# Mutating a helical minibinder against a Gimesia HEAT repeat protein

The target is a HEAT repeat protein from Gimesia, possibly a single domain of it.

Target sequence: MNQSEFEKFVQQLRSDDSLTYEESYHSIKGHVGEVLAQLISLAQAETEEQMRSRLVELIGESVEPEAIAFLSDELASPFYEVRLWAYSSLCYSESPEANAIAADFKDKNPDEAFL

Starting binder, 63 residues: MSRRRRRRQRQRMIRRLQRELPRAIIALKRAEQIKDSEERRELIEHIIGRIKKIQFLIKMLRR

Predicted starting complex, target first:
Amino acid sequence: MNQSEFEKFVQQLRSDDSLTYEESYHSIKGHVGEVLAQLISLAQAETEEQMRSRLVELIGESVEPEAIAFLSDELASPFYEVRLWAYSSLCYSESPEANAIAADFKDKNPDEAFL
Amino acid sequence: MSRRRRRRQRQRMIRRLQRELPRAIIALKRAEQIKDSEERRELIEHIIGRIKKIQFLIKMLRR
């Protein structure tokens, strides 16, 4: 995926058009390993709850240690939706490390609204 | 955080996720019209996967 295509698809993740959104998500997901560092940087810079949660969900498609560490950090987000998608991604992951982080979070945070 | 506030946040999230389902279904129906068979199949599989994930989250929140 060249940089111009990547930037277009990232912008399209903000779209209100459902097919545009799904096409963009699917396109980036197929290359998540290539663009993981950029996605994390974009998510860390994102201040809008919904867009940040979309980036978190997408990063959750990766089982790389960098993605898992990022998802773990996002469990502390002030944004409810970001915490939910980070937790969901860790639960859904094929990585035993991610699953263990989710289990530990659940055990230590009984007051979390979605738990 | 109070028990009432947590319940309201949970319900609001359920409603947001429930609004996502018809949007994903619309995307699925539009994807069925894509002429290239490989592109169509891959996108349909992707959208179905996201629908299942959304449904799982709703179920988890309702428990």

The site on the target spans an acid-rich stretch from D16 to K29, the glutamates E57 and E61, a largely aromatic helical surface around Y80 and W85, and the terminal loop from P110 to L115. The binder meets it with two helices. All structures and outcomes here come from computational prediction and assessment of the interface, not from measurement.

## Step 1: R23→N/R30→V/L57→F

R23→N/R30→V/L57→F ranks far below the starting design, which remains the incumbent. In helix 1, N23 loses the hydrogen bonds to target D16 and S18, while V30 keeps target L19 but gives up the salt bridge to D17. In helix 2, F57 trades target L84 for S88, staying against W85. Any of these changes could contribute.

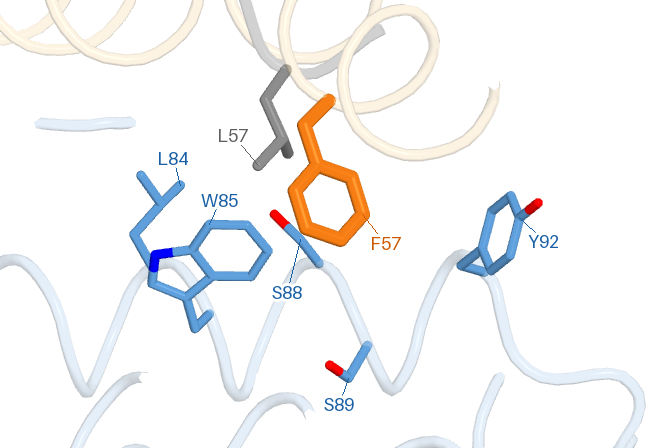
L57→F near target L84, W85 and S88, with the old side chain gray, the new one orange and target residues blue. Only one of the repeated predictions is pictured each time, with dashes for its possible hydrogen bonds; only those that persist from model to model count as bonds in the text.

## Step 2: R16→N/L57→M/L61→A

With R16→N/L57→M/L61→A, the modelled interaction gets weaker. N16 cannot form arginine's salt bridge to target E81, and A61 only grazes target F114, where leucine rests against it. M57 retains target L84 and W85 and adds S88, so the two shortened side chains are the likelier cause.

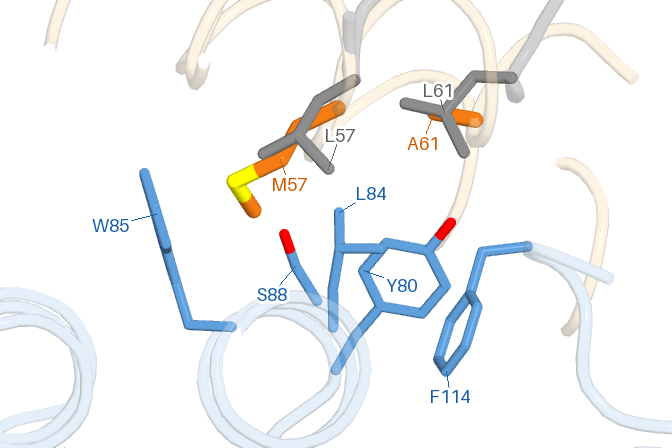
L57→M and L61→A with target Y80, L84, W85, S88 and F114.

## Step 3: R6→K/F56→M

Predicted affinity increases with R6→K/F56→M, and this design becomes the incumbent. K6 stays against target A113 but loses the salt bridge to D111. M56 reaches target Y92, whereas phenylalanine has no stable partner. Flexible methionine may fit that ring better, though neither mutation is tested alone here.

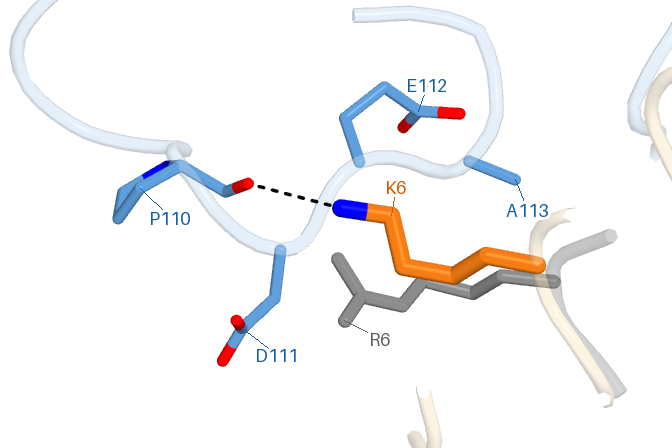
R6→K beside the target loop from P110 to A113.

## Step 4: K6→Y/H46→Q

K6→Y/H46→Q ranks much lower than the incumbent. Y6 adds a hydrogen bond to the backbone of target D111. Q46, in helix 2, loses histidine's bonds to target K29 and the E22 backbone, and nearby binder R50 stops packing against target E22 and Y25. That loosening may matter, but a cost from the bulky tyrosine cannot be excluded.

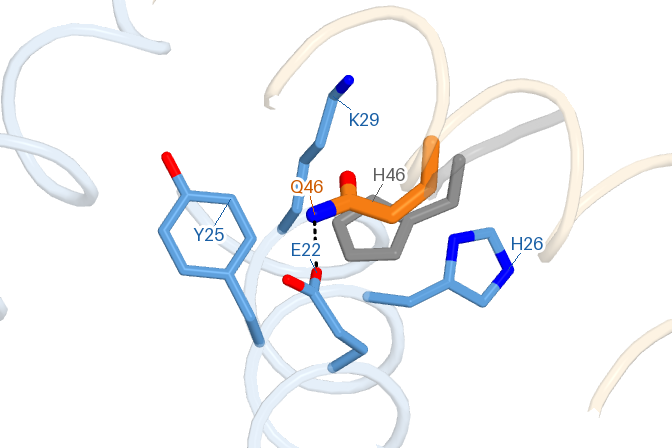
H46→Q among target E22, Y25, H26 and K29.

## Step 5: Q9→L/R16→H/H46→F

The modelled interaction is far weaker after Q9→L/R16→H/H46→F. L9 keeps target Y80 and A113. H16 offers target E81 a hydrogen bond in place of a salt bridge. F46 lies against target E22, Y25, H26 and K29 but makes none of histidine's hydrogen bonds, perhaps covering charged groups without satisfying them.

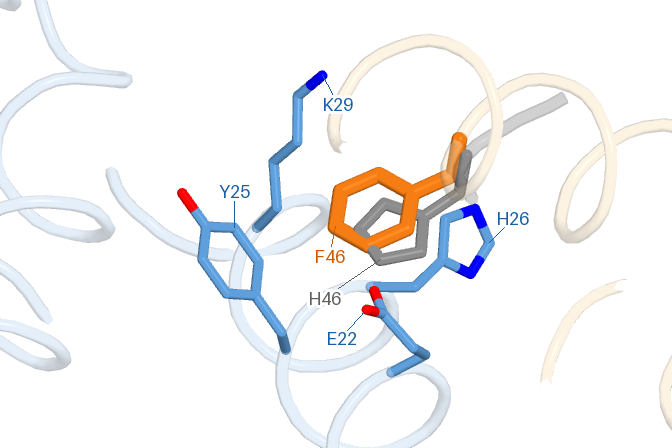
H46→F with target E22, Y25, H26 and K29.

## Step 6: Q9→M/R16→K/P22→A

Q9→M/R16→K/P22→A ranks higher, and all three mutations are carried forward. M9 keeps target Y80 and A113, and K16 preserves the salt bridge to target E81. A22 has no lasting contact, but its neighbor R23 now nestles against target D16 and S18, while also nearing the target's positive R54. Removing a proline plausibly regularizes helix 1, although its share of the gain is not isolated.

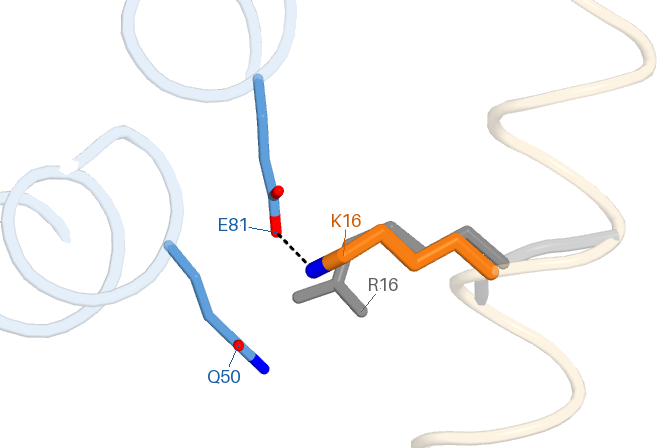
R16→K near target Q50 and E81.

## Step 7: K16→E/R30→K/L57→D

Predicted affinity decreases with K16→E/R30→K/L57→D, and the binder docks differently. E16 leaves target E81 to pair with K29, close to the like-charged E61. K30 loses target D17 and L19, and D57 leaves the target's L84/W85 patch. The new carboxylates probably suit neither an acidic partner nor a hydrophobic surface.

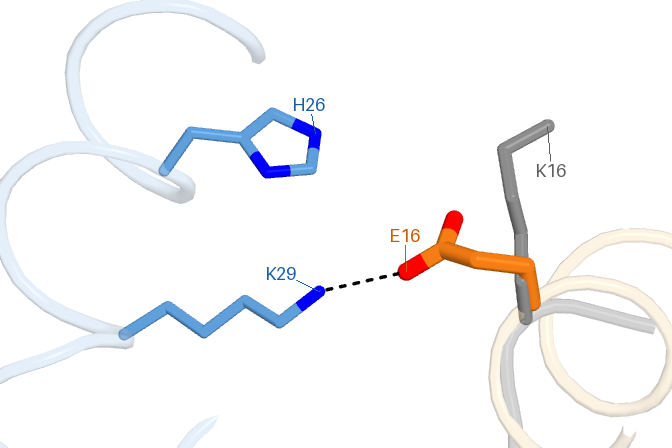
K16→E near target H26 and K29, with the old binder superposed on the new pose.

## Step 8: E20→Y/L43→I/R63→P

E20→Y/L43→I/R63→P ranks about level, so the incumbent stays. I43 covers target E23 and H26 as leucine does. Y20 moves its hydrogen bond from target Q50 to E81, and P63 releases target L115. Binder K6 gains backbone bonds to target P110 and E112, so gains and losses may cancel.

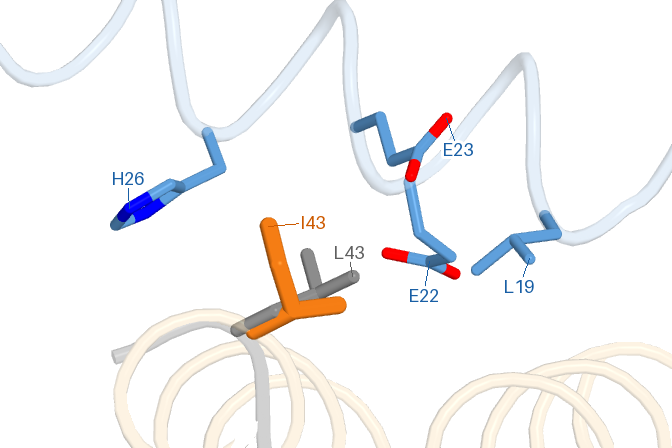
L43→I beside target L19, E22, E23 and H26.

## Step 9: K16→R/R30→K

K16→R/R30→K leaves predicted affinity essentially unchanged and is not kept. The salt bridges to target E81 and D17 both survive, and R16 also reaches target Q50. Lysine and arginine appear interchangeable at these positions, which argues against K30 as the problem in step 7.

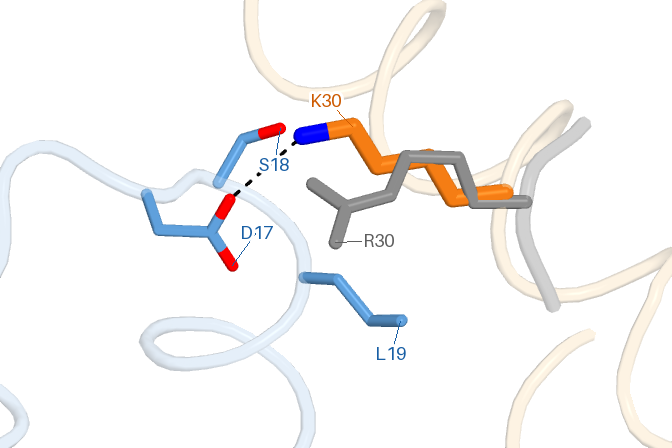
R30→K with target D17, S18 and L19.

## Step 10: R15→K/K16→R/H46→S

The ranking hardly moves with R15→K/K16→R/H46→S, and the incumbent holds. Position 15 has no stable target partner, and R16 behaves as in step 9. S46 keeps only target H26, while binder K53 loses target Y25 and E57; binder K53 and I54 gain contact with target W85. Histidine's hydrogen bonds thus seem dispensable here, and their loss alone is a poor explanation for steps 4 and 5.

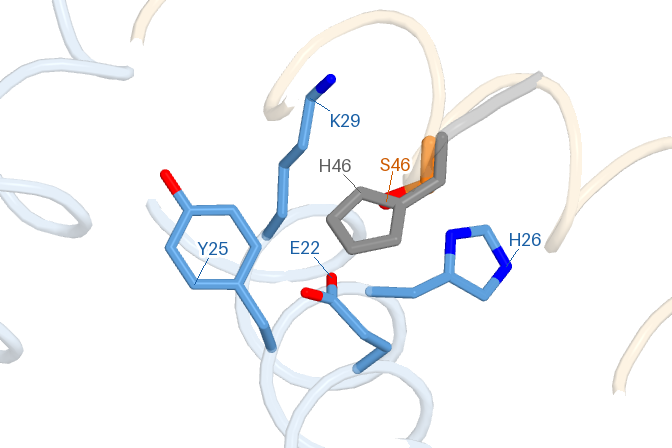
H46→S among target E22, Y25, H26 and K29.

## Step 11: I34→N/L43→Q/L57→W

I34→N/L43→Q/L57→W makes the modelled interaction much weaker. Loop residue N34 loses a marginal contact with target E23. Q43 merely brushes target E23 and H26, and binder H46 and R50 lose contacts with target E22 and Y25, respectively. W57 adds target Y87, F114 and a hydrogen bond to S88. Either its bulk is costly, or those gains fail to offset the loosening around position 43.

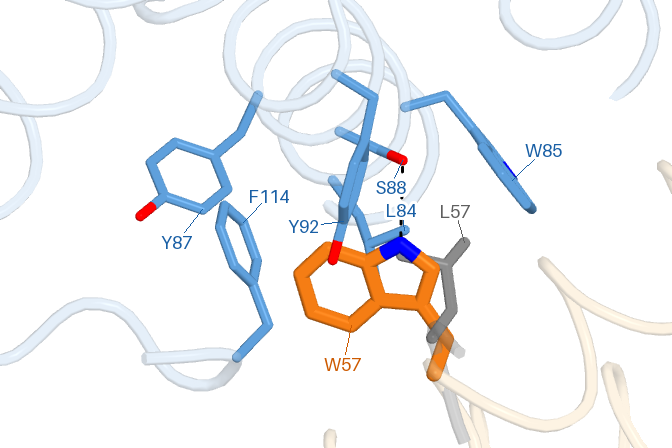
L57→W with target L84, W85, Y87, S88 and F114.

## Step 12: R23→E/M56→L

R23→E/M56→L roughly ties with the incumbent and is set aside. Binder E23 loses target D16 but keeps its backbone hydrogen bond to S18, and the like-charge pairing with target R54 disappears, possibly in compensation. L56 still meets target Y92, suggesting that either aliphatic side chain serves.

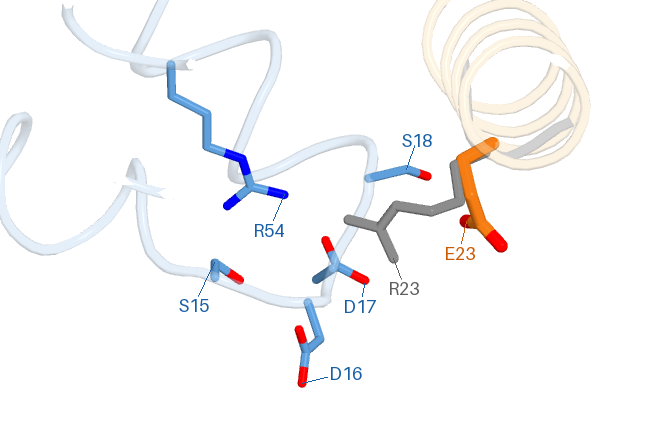
R23→E near target D16, S18 and R54.

## Step 13: M9→L/K16→Y

Predicted affinity holds steady with M9→L/K16→Y, which is not adopted. L9 retains target Y80 and A113. Y16 gives up the salt bridge but lies against target Y80, E81 and L84 and hydrogen-bonds to W85, as binder M13 loses target E81 and L84. Aromatic packing can apparently stand in for the charge pair.

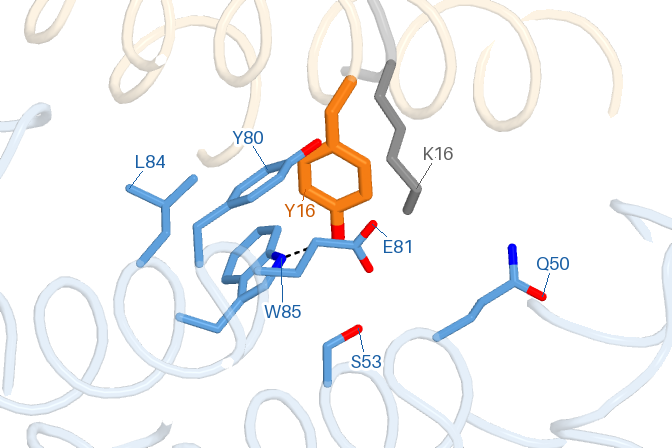
K16→Y among target Y80, E81, L84 and W85.

## Step 14: K6→A/E20→Y/K29→A

K6→A/E20→Y/K29→A ranks alongside the incumbent without replacing it. A6 still touches target A113, so a long basic side chain seems unnecessary there. Y20 hydrogen-bonds to target Q50 and E81, while binder K16 loses its packing against that glutamate. Binder position 29 makes no stable contact in either form.

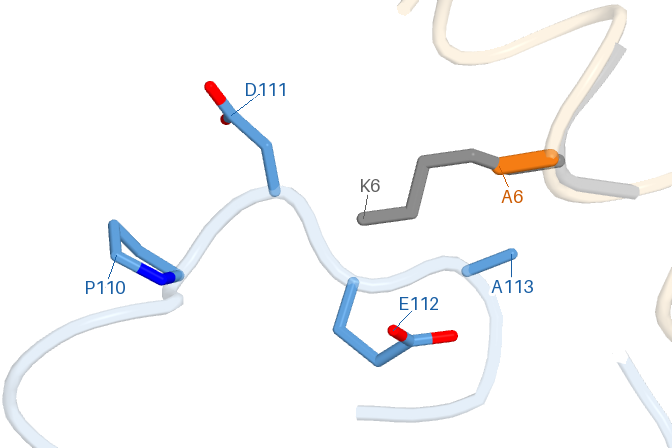
K6→A beside target P110, D111, E112 and A113.

## Step 15: A27→L/L43→R

Predicted affinity decreases sharply with A27→L/L43→R. L27 extends beyond target S18 to L19 and E22, but binder R23 loses its bonds to target D16 and S18, as if the larger side chain props helix 1 away. R43 keeps target H26 and loses E23, forming no salt bridge despite the opposite charge. Either mutation could be responsible.

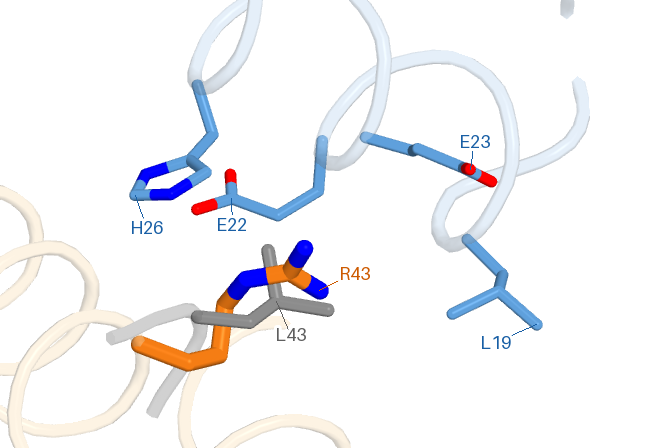
L43→R near target L19, E22, E23 and H26.

## Step 16: R10→E/A24→L/E42→D

R10→E/A24→L/E42→D ranks lower. E10 loses arginine's hydrogen bond to the backbone of target A113, a plausible cost because a carboxylate cannot donate one. L24 gains contact with target E22, but binder E20 now sits near that same acid. Position 42 only skims target H26, before and after.

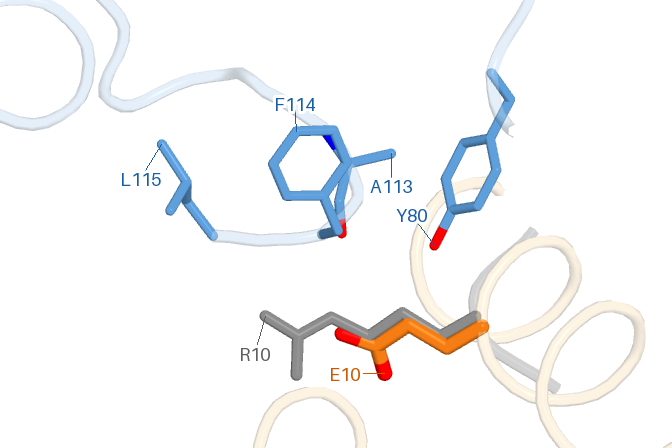
R10→E with target Y80, A113, F114 and L115.

## Step 17: R23→Q/R30→K

The modelled interaction is about as strong with R23→Q/R30→K, and the incumbent stays. Q23 drops target D16 but retains the backbone bond to S18, and K30 holds target D17 and L19. Together with step 12, this suggests that losing target D16 does not by itself explain step 1.

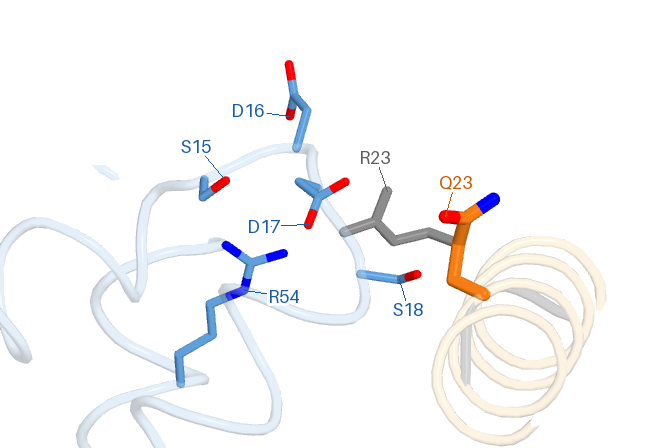
R23→Q beside target D16, S18 and R54.

## Step 18: K6→R/R30→K

K6→R/R30→K brings no real change in rank and is not kept. R6 contacts target A113 without recovering the D111 salt bridge, and K30 again pairs with target D17. Since restoring arginine costs little, F56→M is the likelier source of the gain in step 3.

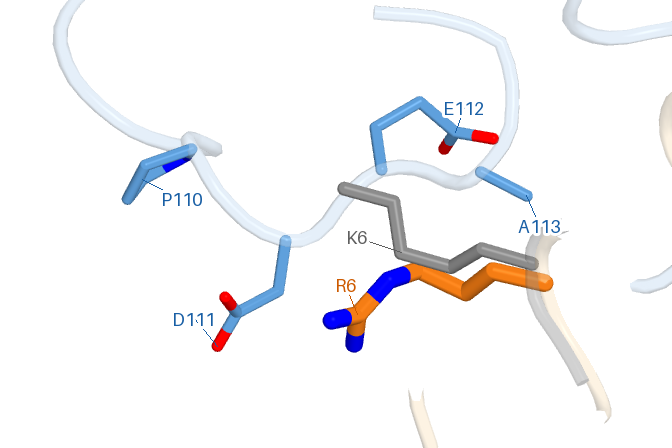
K6→R along the target loop from P110 to A113.

## Step 19: A27→I/R50→Q

A27→I/R50→Q ranks far lower. The binder cannot be placed reliably, so its new contacts are unknown. In the incumbent, A27 sits against target S18, and R50 lies on target Y25 while bridging to E22 and E57. Crowding at position 27, loss of charge at 50, or both may be to blame.

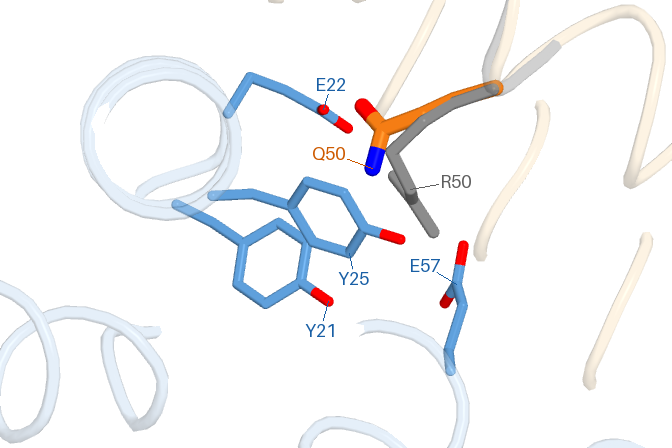
R50→Q near target Y21, E22, Y25 and E57, with the variant superposed on the earlier pose.

## The resulting design

The best design is that of step 6, carrying R6→K/Q9→M/R16→K/P22→A/F56→M. It ranks far above the start, and its interface is predicted with confidence.

Final sequence: MSRRRKRRMRQRMIRKLQRELARAIIALKRAEQIKDSEERRELIEHIIGRIKKIQMLIKMLRR

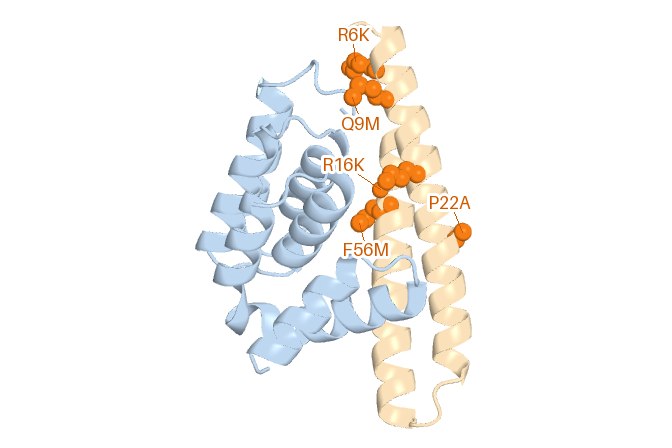
The final complex, with the target pale blue, the binder pale orange and side chains that differ from the start as orange spheres.

## What this target wants from a binder

The predictions favor basic side chains facing the target's acids: lysine or arginine at binder positions 16 and 30 for target E81 and D17, and R50 and K53 for target E22, E57 and E61. Tyrosine is an alternative at 16. Binder R10 holds the backbone of the target's terminal loop. The case for binder K53, like that for M13 and I47, rests on contacts alone.

They also favor medium-sized aliphatic residues along helix 2: leucine or isoleucine at 43 against target E23 and H26, methionine or leucine at 56 against target Y92, and leucines at 57 and 61 over target L84, W85 and F114. In helix 1, the best design has alanine at both 22 and 27. Positions 6, 9, 20 and 23 allow some variety, and 46 accepts histidine or serine.

The predictions disfavor designs with acids at binder positions 10, 16 or 57, bulk at 27, aromatics at 57, long polar residues at 43, glutamine or phenylalanine at 46, or neutral replacements at 30 and 50. Each of these comes bundled with other mutations, so its individual cost remains an inference.